The target is a protein N-acetyltransferase of the RimJ/RimL family. Its binding site combines loop residues, most of them near the N-terminus, with a neighboring helical surface that carries both hydrophobic and charged side chains.

Target sequence: MSELSPNTTITTKRLRLEPFAPDHATALNAINNEPEVMEFLSSGDPQSLDETRAGIARVQERWARLGYGWWSIFLRKTDTIIGAACVQNVSLIEGAELEIGWRLATAATGKGYATEAGLAAARYAFDVVGVDHVIAVADQRNINSHRVMKRIGMQFRSIERHYDEDCTTYVLHKADLTRS

The starting design is a 69-residue minibinder: SLTRRELFDELVEFLRDVFEQDDQEFLEYVAQALLNGEEVRFTAPDGNRYYAANDSEDDFSDLTIININ

Predicted structure:
């Protein structure tokens, strides 16, 4: 029996995270094809709009099956997509640890949005999905992502093999977010 | 730097915008719980279920509101 997926929109002070939907495709395609964004994407080639639509459909299937996936990040003030964030099994391996991830349009960087979105994704993982920790992984050269991981409150764990690469891996435990 | 009363009022107006609701008693309940550092699960007047939390005592920069239906 198919259950309707809940509307899993997340609202933060400045952002609205909405699960990937077909009408996000043009904005996400443009962001994915920005040179600085492409530097750390696996293919390195420009993504066609049809490839972006196919990716959205795969993410929608994961949302329906798992209850987590990718969100488009909207800036609430302008109602425009400025990036994407996720909760997913690392390397997309069933049963693997959940990771959080993000990407932003180049013009949206340097304003704390990735930290805000990443923390929201972690909260979703802890309080809706029910895991006790999440990881984040990045290319060892991706210094900006490492800084964001630290600002979220994650701690370095190790260099680990993920996505067929040796990745810097950080961890955040649910208890690390509790304030006294 | 806002007083706690000013922060409460700002959060009520923020929640009014987010939920598109004028139910002052509902908005104040959620705002007070969040400022007290509580994790709140509730059904809004629109019938949707939500989880909300705020970990900052001095503002609501860490506020997260999740529609869990």
């Amino acid at each position: 029996m198919s259950e309707l997926s809940p509307n899993t929109t997340i609202t933060t002070k400045r952002l609205r995270l909405e699960p990937f939907a077909p009408d996000h495709a043009t904005a996400l395609n443009a962001i994915n094809n920005e040179p600085e964004v492409m530097e750390f994407l696996s293919s390195g080639d420009p993504q066609s709009l049809d490839e972006t639509r196919a990716g959205i459909a795969r993410v929608q299937e994961r949302w329906a099956r798992l209850g987590y996936g990718w969100w488009s990040i909207f800036l609430r003030k302008t109602d425009t997509i400025i990036g994407a964030a996720c909760v997913q099994n690392v390397s997309l391996i069933e049963g693997a640890e959940l990771e959080i991830g993000w990407r932003l349009a180049t013009a949206a960087t340097g304003k704390g949005y990735a930290t805000e979105a990443g923390l929201a994704a972690a909260r979703y993982a802890f309080d809706v999905v029910g895991v006790d920790h999440v990881i984040a992984v990045a290319d060892q050269r991706n210094i900006n992502s490492h800084r964001v991981m630290k600002r979220i409150g994650m701690q370095f764990r190790s260099i680990e093999r993920h996505y067929d690469e040796d990745c810097t891996t950080y961890v955040l435990h649910k208890a690390d977010l509790t304030r006294s | 730097s806002l007083t706690r009363r000013e922060l409460f009022d700002e959060l009520v107006e923020f929640l009014r915008d987010v939920f598109e609701q004028d139910d002052q008693e509902f908005l104040e309940y959620v705002a007070q719980a969040l400022l007290n550092g509580e994790e709140v699960r509730f059904t809004a007047p629109d019938g949707n279920r939500y989880y909300a939390a705020n970990d900052s005592e001095d503002d609501f920069s860490d506020l997260t509101i999740i529609n869990i239906n």

None of these binders has been made or tested, so all structures and effects on binding are computed predictions.

In the starting model, the binder's strand 3 forms backbone hydrogen bonds with target T9 and T11, and lays side chains against target I10, A120, R123, Y124 and V128. The binder's helix 1 meets target T11, K13 and R76, while its other strands and its loops reach target R123 and D127.

## Round 1: I66W

The I66W replacement in strand 3 ranks far lower than the starting design. Isoleucine sits in a hydrophobic patch formed by target I10, Y124 and V128. With tryptophan, the binder cannot be placed reliably on the target, which suggests that the patch has no room for so large a ring.

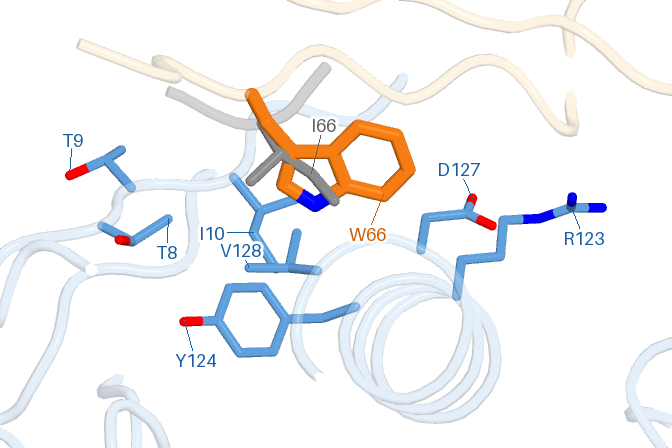
Binder I66W near target I10, Y124 and V128, with the old side chain in gray, the new one in orange and target residues in blue. Throughout, dashed lines are the polar contacts of just the one model drawn; a bond that most other predictions lack is treated as absent in the text.

## Round 2: Y51F

Y51F, in strand 2, gives a much better predicted binder and becomes the best design so far. Tyrosine rests against target D127 and hydrogen-bonds to it. Phenylalanine keeps the contact without the bond, and binder A53 now meets target R123. The hydroxyl may cost more to remove from water than its bond repays, or its loss may let the strand settle closer.

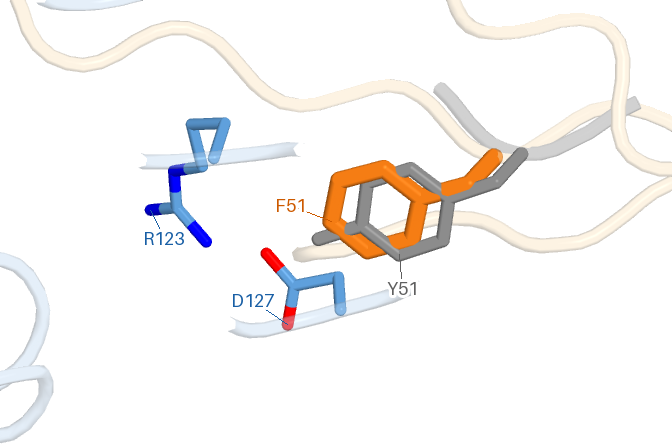
Binder Y51F with target R123 and D127.

## Round 3: V18Q

With V18Q in helix 1, the modelled interaction gets much weaker, so valine stays. Both side chains lie against target T11, and glutamine adds a hydrogen bond to it, but the salt bridge between binder D17 and target R76 disappears. The longer, polar side chain may disturb the seating of the helix by more than its new bond is worth.

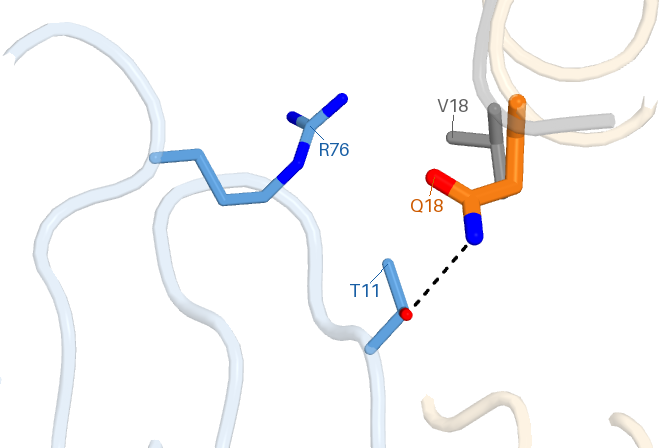
Binder V18Q with target T11 and R76.

## Round 4: L63Q

The calculation strongly disfavors L63Q in strand 3. Leucine only grazes target T11, T12 and K13, whereas glutamine makes fuller contact with K13. Binder F14 gains contact with target T12, and binder A53 loses target R123. These small shifts hardly explain so large a drop; leucine may matter mainly by supporting the binder's own fold.

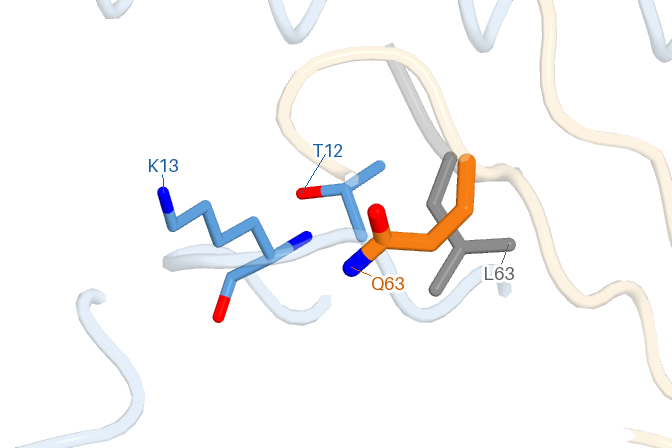
Binder L63Q with target T12 and K13.

## Round 5: F14Q

F14Q, in helix 1, is predicted to be severely damaging. The phenylalanine ring lies against target K13 and R76, whose long side chains offer packing surface as well as charge. The glutamine variant has no dependable modelled arrangement on the target, perhaps because a neutral amide provides neither a broad nonpolar face nor an opposite charge.

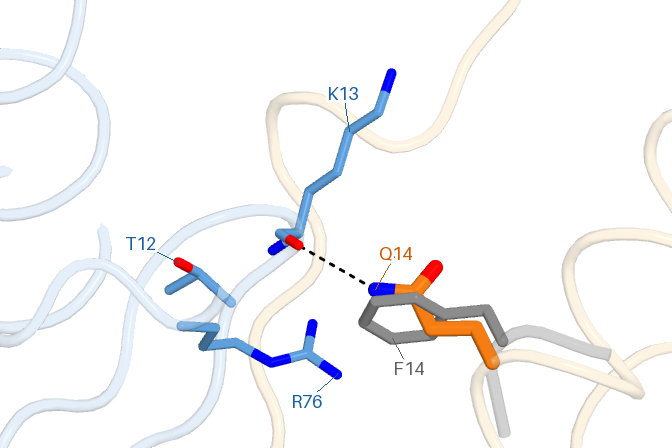
Binder F14Q with target T12, K13 and R76.

## Round 6: L63N

L63N ranks far below the best design so far, and leucine is retained. Asparagine, like leucine, only skims target T11, T12 and K13, while binder F14 gains contact with target T12. The contacts do not account for the loss, but two poor results with amides suggest that this strand position needs hydrophobic character.

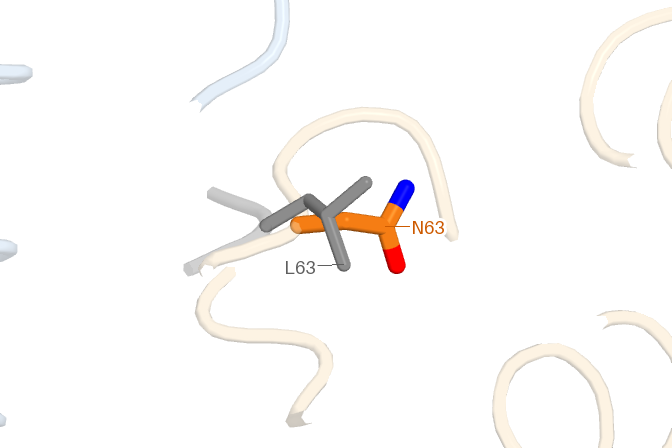
Close-up of binder L63N.

## Round 7: D62G

D62G, in the loop before strand 3, is predicted to be advantageous and joins Y51F in the best design so far. Aspartate presses a charged side chain against hydrophobic target L119. Glycine leaves little of that contact, and binder D55 gains one with target L177. The benefit may come from removing a poorly matched charge, from freeing the loop's backbone, or from both.

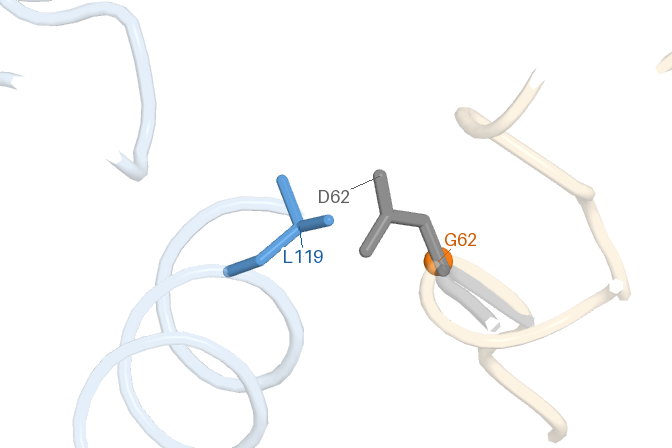
Binder D62G with target L119.

## Round 8: I65N

I65N, in strand 3, makes a far poorer predicted binder. The backbone hydrogen bond to target T11 survives, asparagine adds packing against that residue, and binder F14 reaches target T12, so lost contacts are not the explanation. Asparagine is more polar than isoleucine and less suited to a β-strand, which may destabilize this edge of the binder.

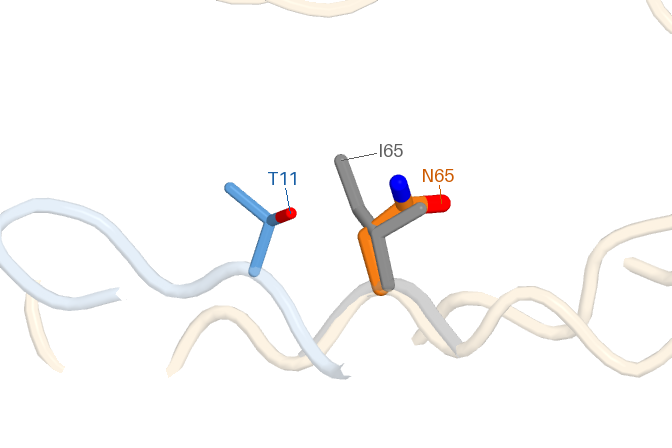
Binder I65N with target T11.

## Round 9: F14E

The modelled interaction gets weaker with F14E, and phenylalanine stays. Glutamate trades the ring's packing against target K13 and R76 for a salt bridge with R76. Its charge suits this basic patch, which may be why it finds a defined contact where glutamine does not, but it apparently cannot make up for the aromatic surface.

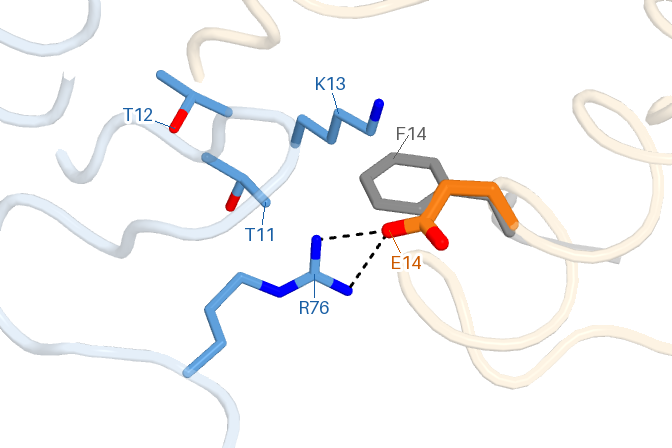
Binder F14E with target T11, T12, K13 and R76.

## Round 10: D55E

The loop replacement D55E ranks lower than the best design so far. Glutamate preserves aspartate's salt bridge with target R123 and contact with target L177, and also reaches target L119. However, binder E39 loses a salt bridge with target K174, and binder A53 parts from target R123. The extra methylene may push the surrounding surfaces out of alignment.

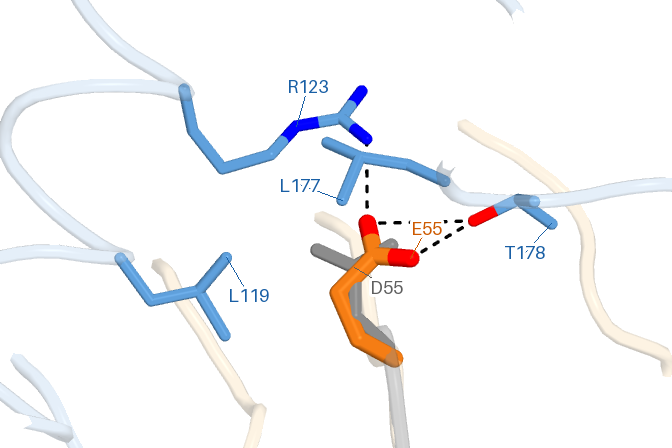
Binder D55E with target L119, R123, L177 and T178.

## Round 11: T64V

T64V, in strand 3, is disfavored by the calculation. Valine has nearly the shape of threonine and touches the same target residues, A120 and R123. Elsewhere, binder F51 and A53 lose contact with target R123, and binder D55 with target L177. The threonine hydroxyl may help to position this region, although it shows no hydrogen bond to the target.

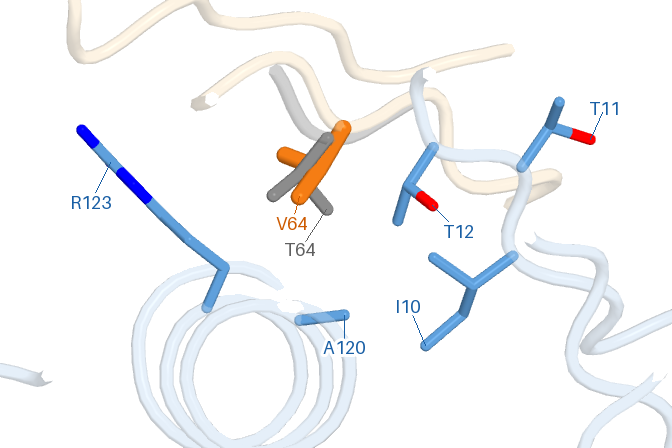
Binder T64V with target I10, A120 and R123.

## Round 12: E39P

E39P, in a binder loop, is predicted to be tolerated, but it brings no clear gain and is not carried forward. Glutamate forms salt bridges with target R123 and K174 while sitting near the like charge of target D127. Proline only brushes R123. The lost attraction and the relieved repulsion may roughly cancel.

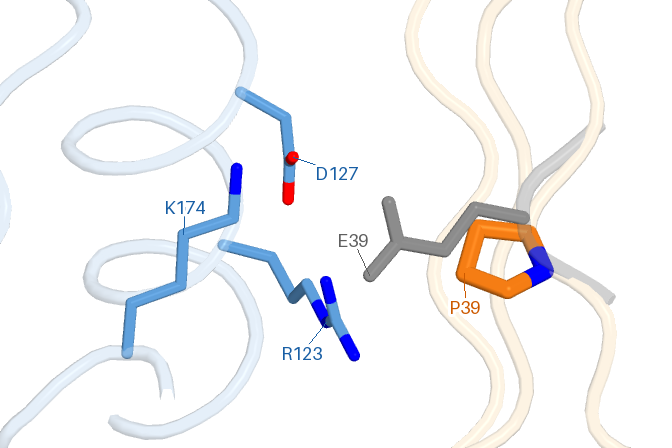
Binder E39P with target R123, D127 and K174.

## Round 13: D55P

D55P greatly weakens the modelled interaction, so aspartate remains. Proline gives up both the salt bridge with target R123 and the contact with target L177, leaving a faint touch on target R179. Binder E39 also loses its bridge to target K174, and binder F51 its contact with target R123. Both the missing charge and the constrained backbone could contribute.

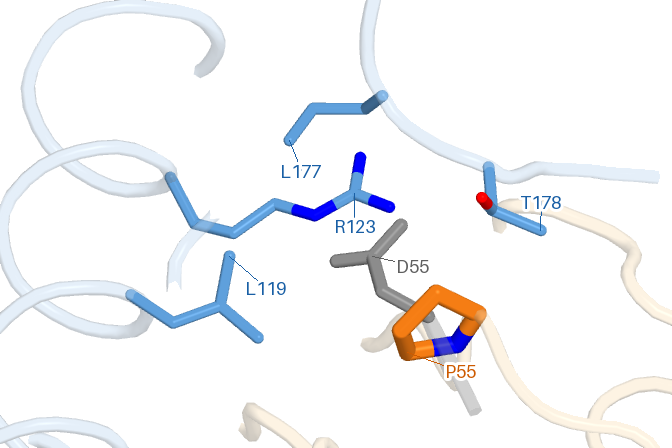
Binder D55P with target L119, R123, L177 and T178.

## Round 14: T64L

T64L is a much poorer predicted binder than the best design so far. Leucine still meets target R123 but lies against target I10 instead of A120. Binder E39, A53 and D55 lose their respective contacts with target K174, R123 and L177. Like valine, leucine lacks the hydroxyl, and its added bulk may also wedge the sheet away from the target helix.

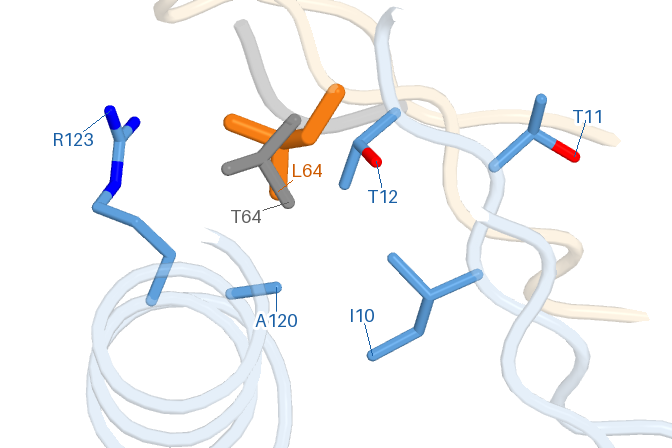
Binder T64L with target I10, A120 and R123.

## Round 15: D17E

D17E, in helix 1, leaves the ranking essentially unchanged, and aspartate is kept. Either acid forms a salt bridge with target R76. The flexible arginine can probably accommodate the difference in length.

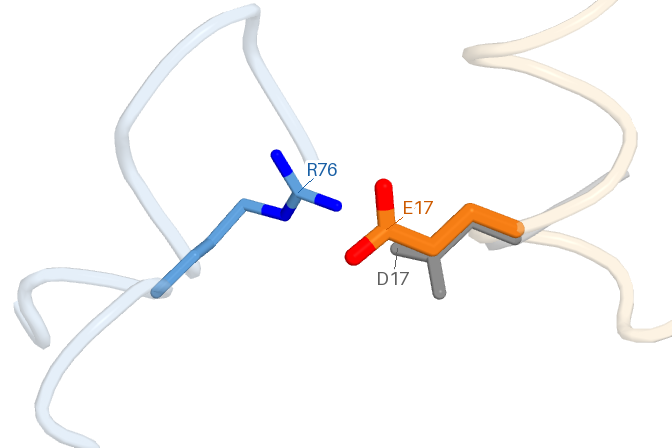
Binder D17E with target R76.

## Round 16: L35V

L35V, in helix 2, ranks higher and is added to Y51F and D62G in the best design so far. Leucine has no consistent contact with the target, and valine comes only marginally within reach of target R179. That is too little to explain the gain, which may instead reflect altered packing inside the binder.

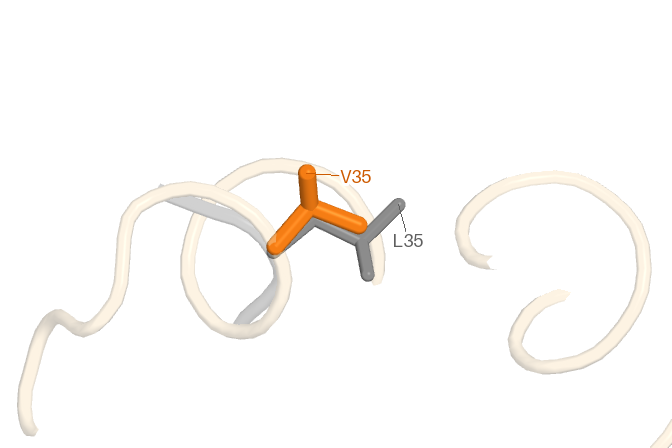
Close-up of binder L35V.

## Round 17: I65M

The calculation treats I65M as about neutral, so isoleucine stays. Methionine keeps the backbone hydrogen bond with target T11 and also leans against that residue. Binder F14 gains contact with target T12, while binder N67 loses one with target N7. Asparagine makes the same gains yet ranks far lower, suggesting that a hydrophobic, strand-compatible side chain matters more than these added contacts.

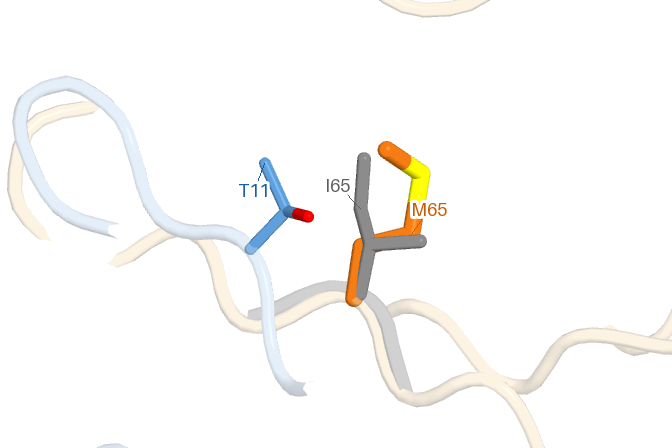
Binder I65M with target T11.

## The resulting design

The best design overall carries Y51F, D62G and L35V. It ranks far higher than the start, and its interface is predicted with confidence.

Final sequence: SLTRRELFDELVEFLRDVFEQDDQEFLEYVAQALVNGEEVRFTAPDGNRYFAANDSEDDFSGLTIININ

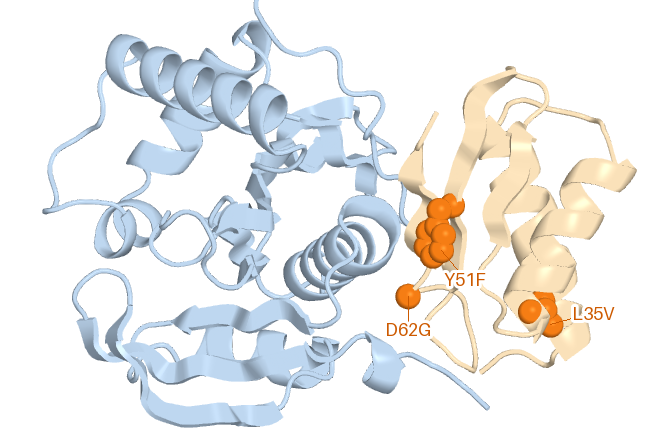
The whole final complex, with the target in pale blue, the binder in pale orange and the side chains that differ from the start as orange spheres.

The predictions favor a binder whose strand 3 pairs with the backbone of target T11 and T9 through positions 65 and 67. Along that strand, they favor threonine at 64 against target A120 and R123, isoleucine at 66 against target I10, Y124 and V128, and hydrophobic residues at 63 and 65. In helix 1, the preferred side chains are an aromatic ring at 14 across target K13 and R76, a compact nonpolar residue at 18 against target T11, and either acid at 17 for target R76. Around target R123, the calculation prefers phenylalanine to tyrosine at binder position 51 and a short acid at 55, while the charge at 39 appears dispensable. Glycine at 62 and valine at 35 are favored despite making little contact.

The predictions argue against extra bulk at binder positions 64 and 66, polar replacements at 14, 18, 63 and 65, a longer acid or proline at 55, and aspartate against target L119. In these models, an added hydrogen bond or salt bridge does not make up for the loss of a well-fitted nonpolar side chain.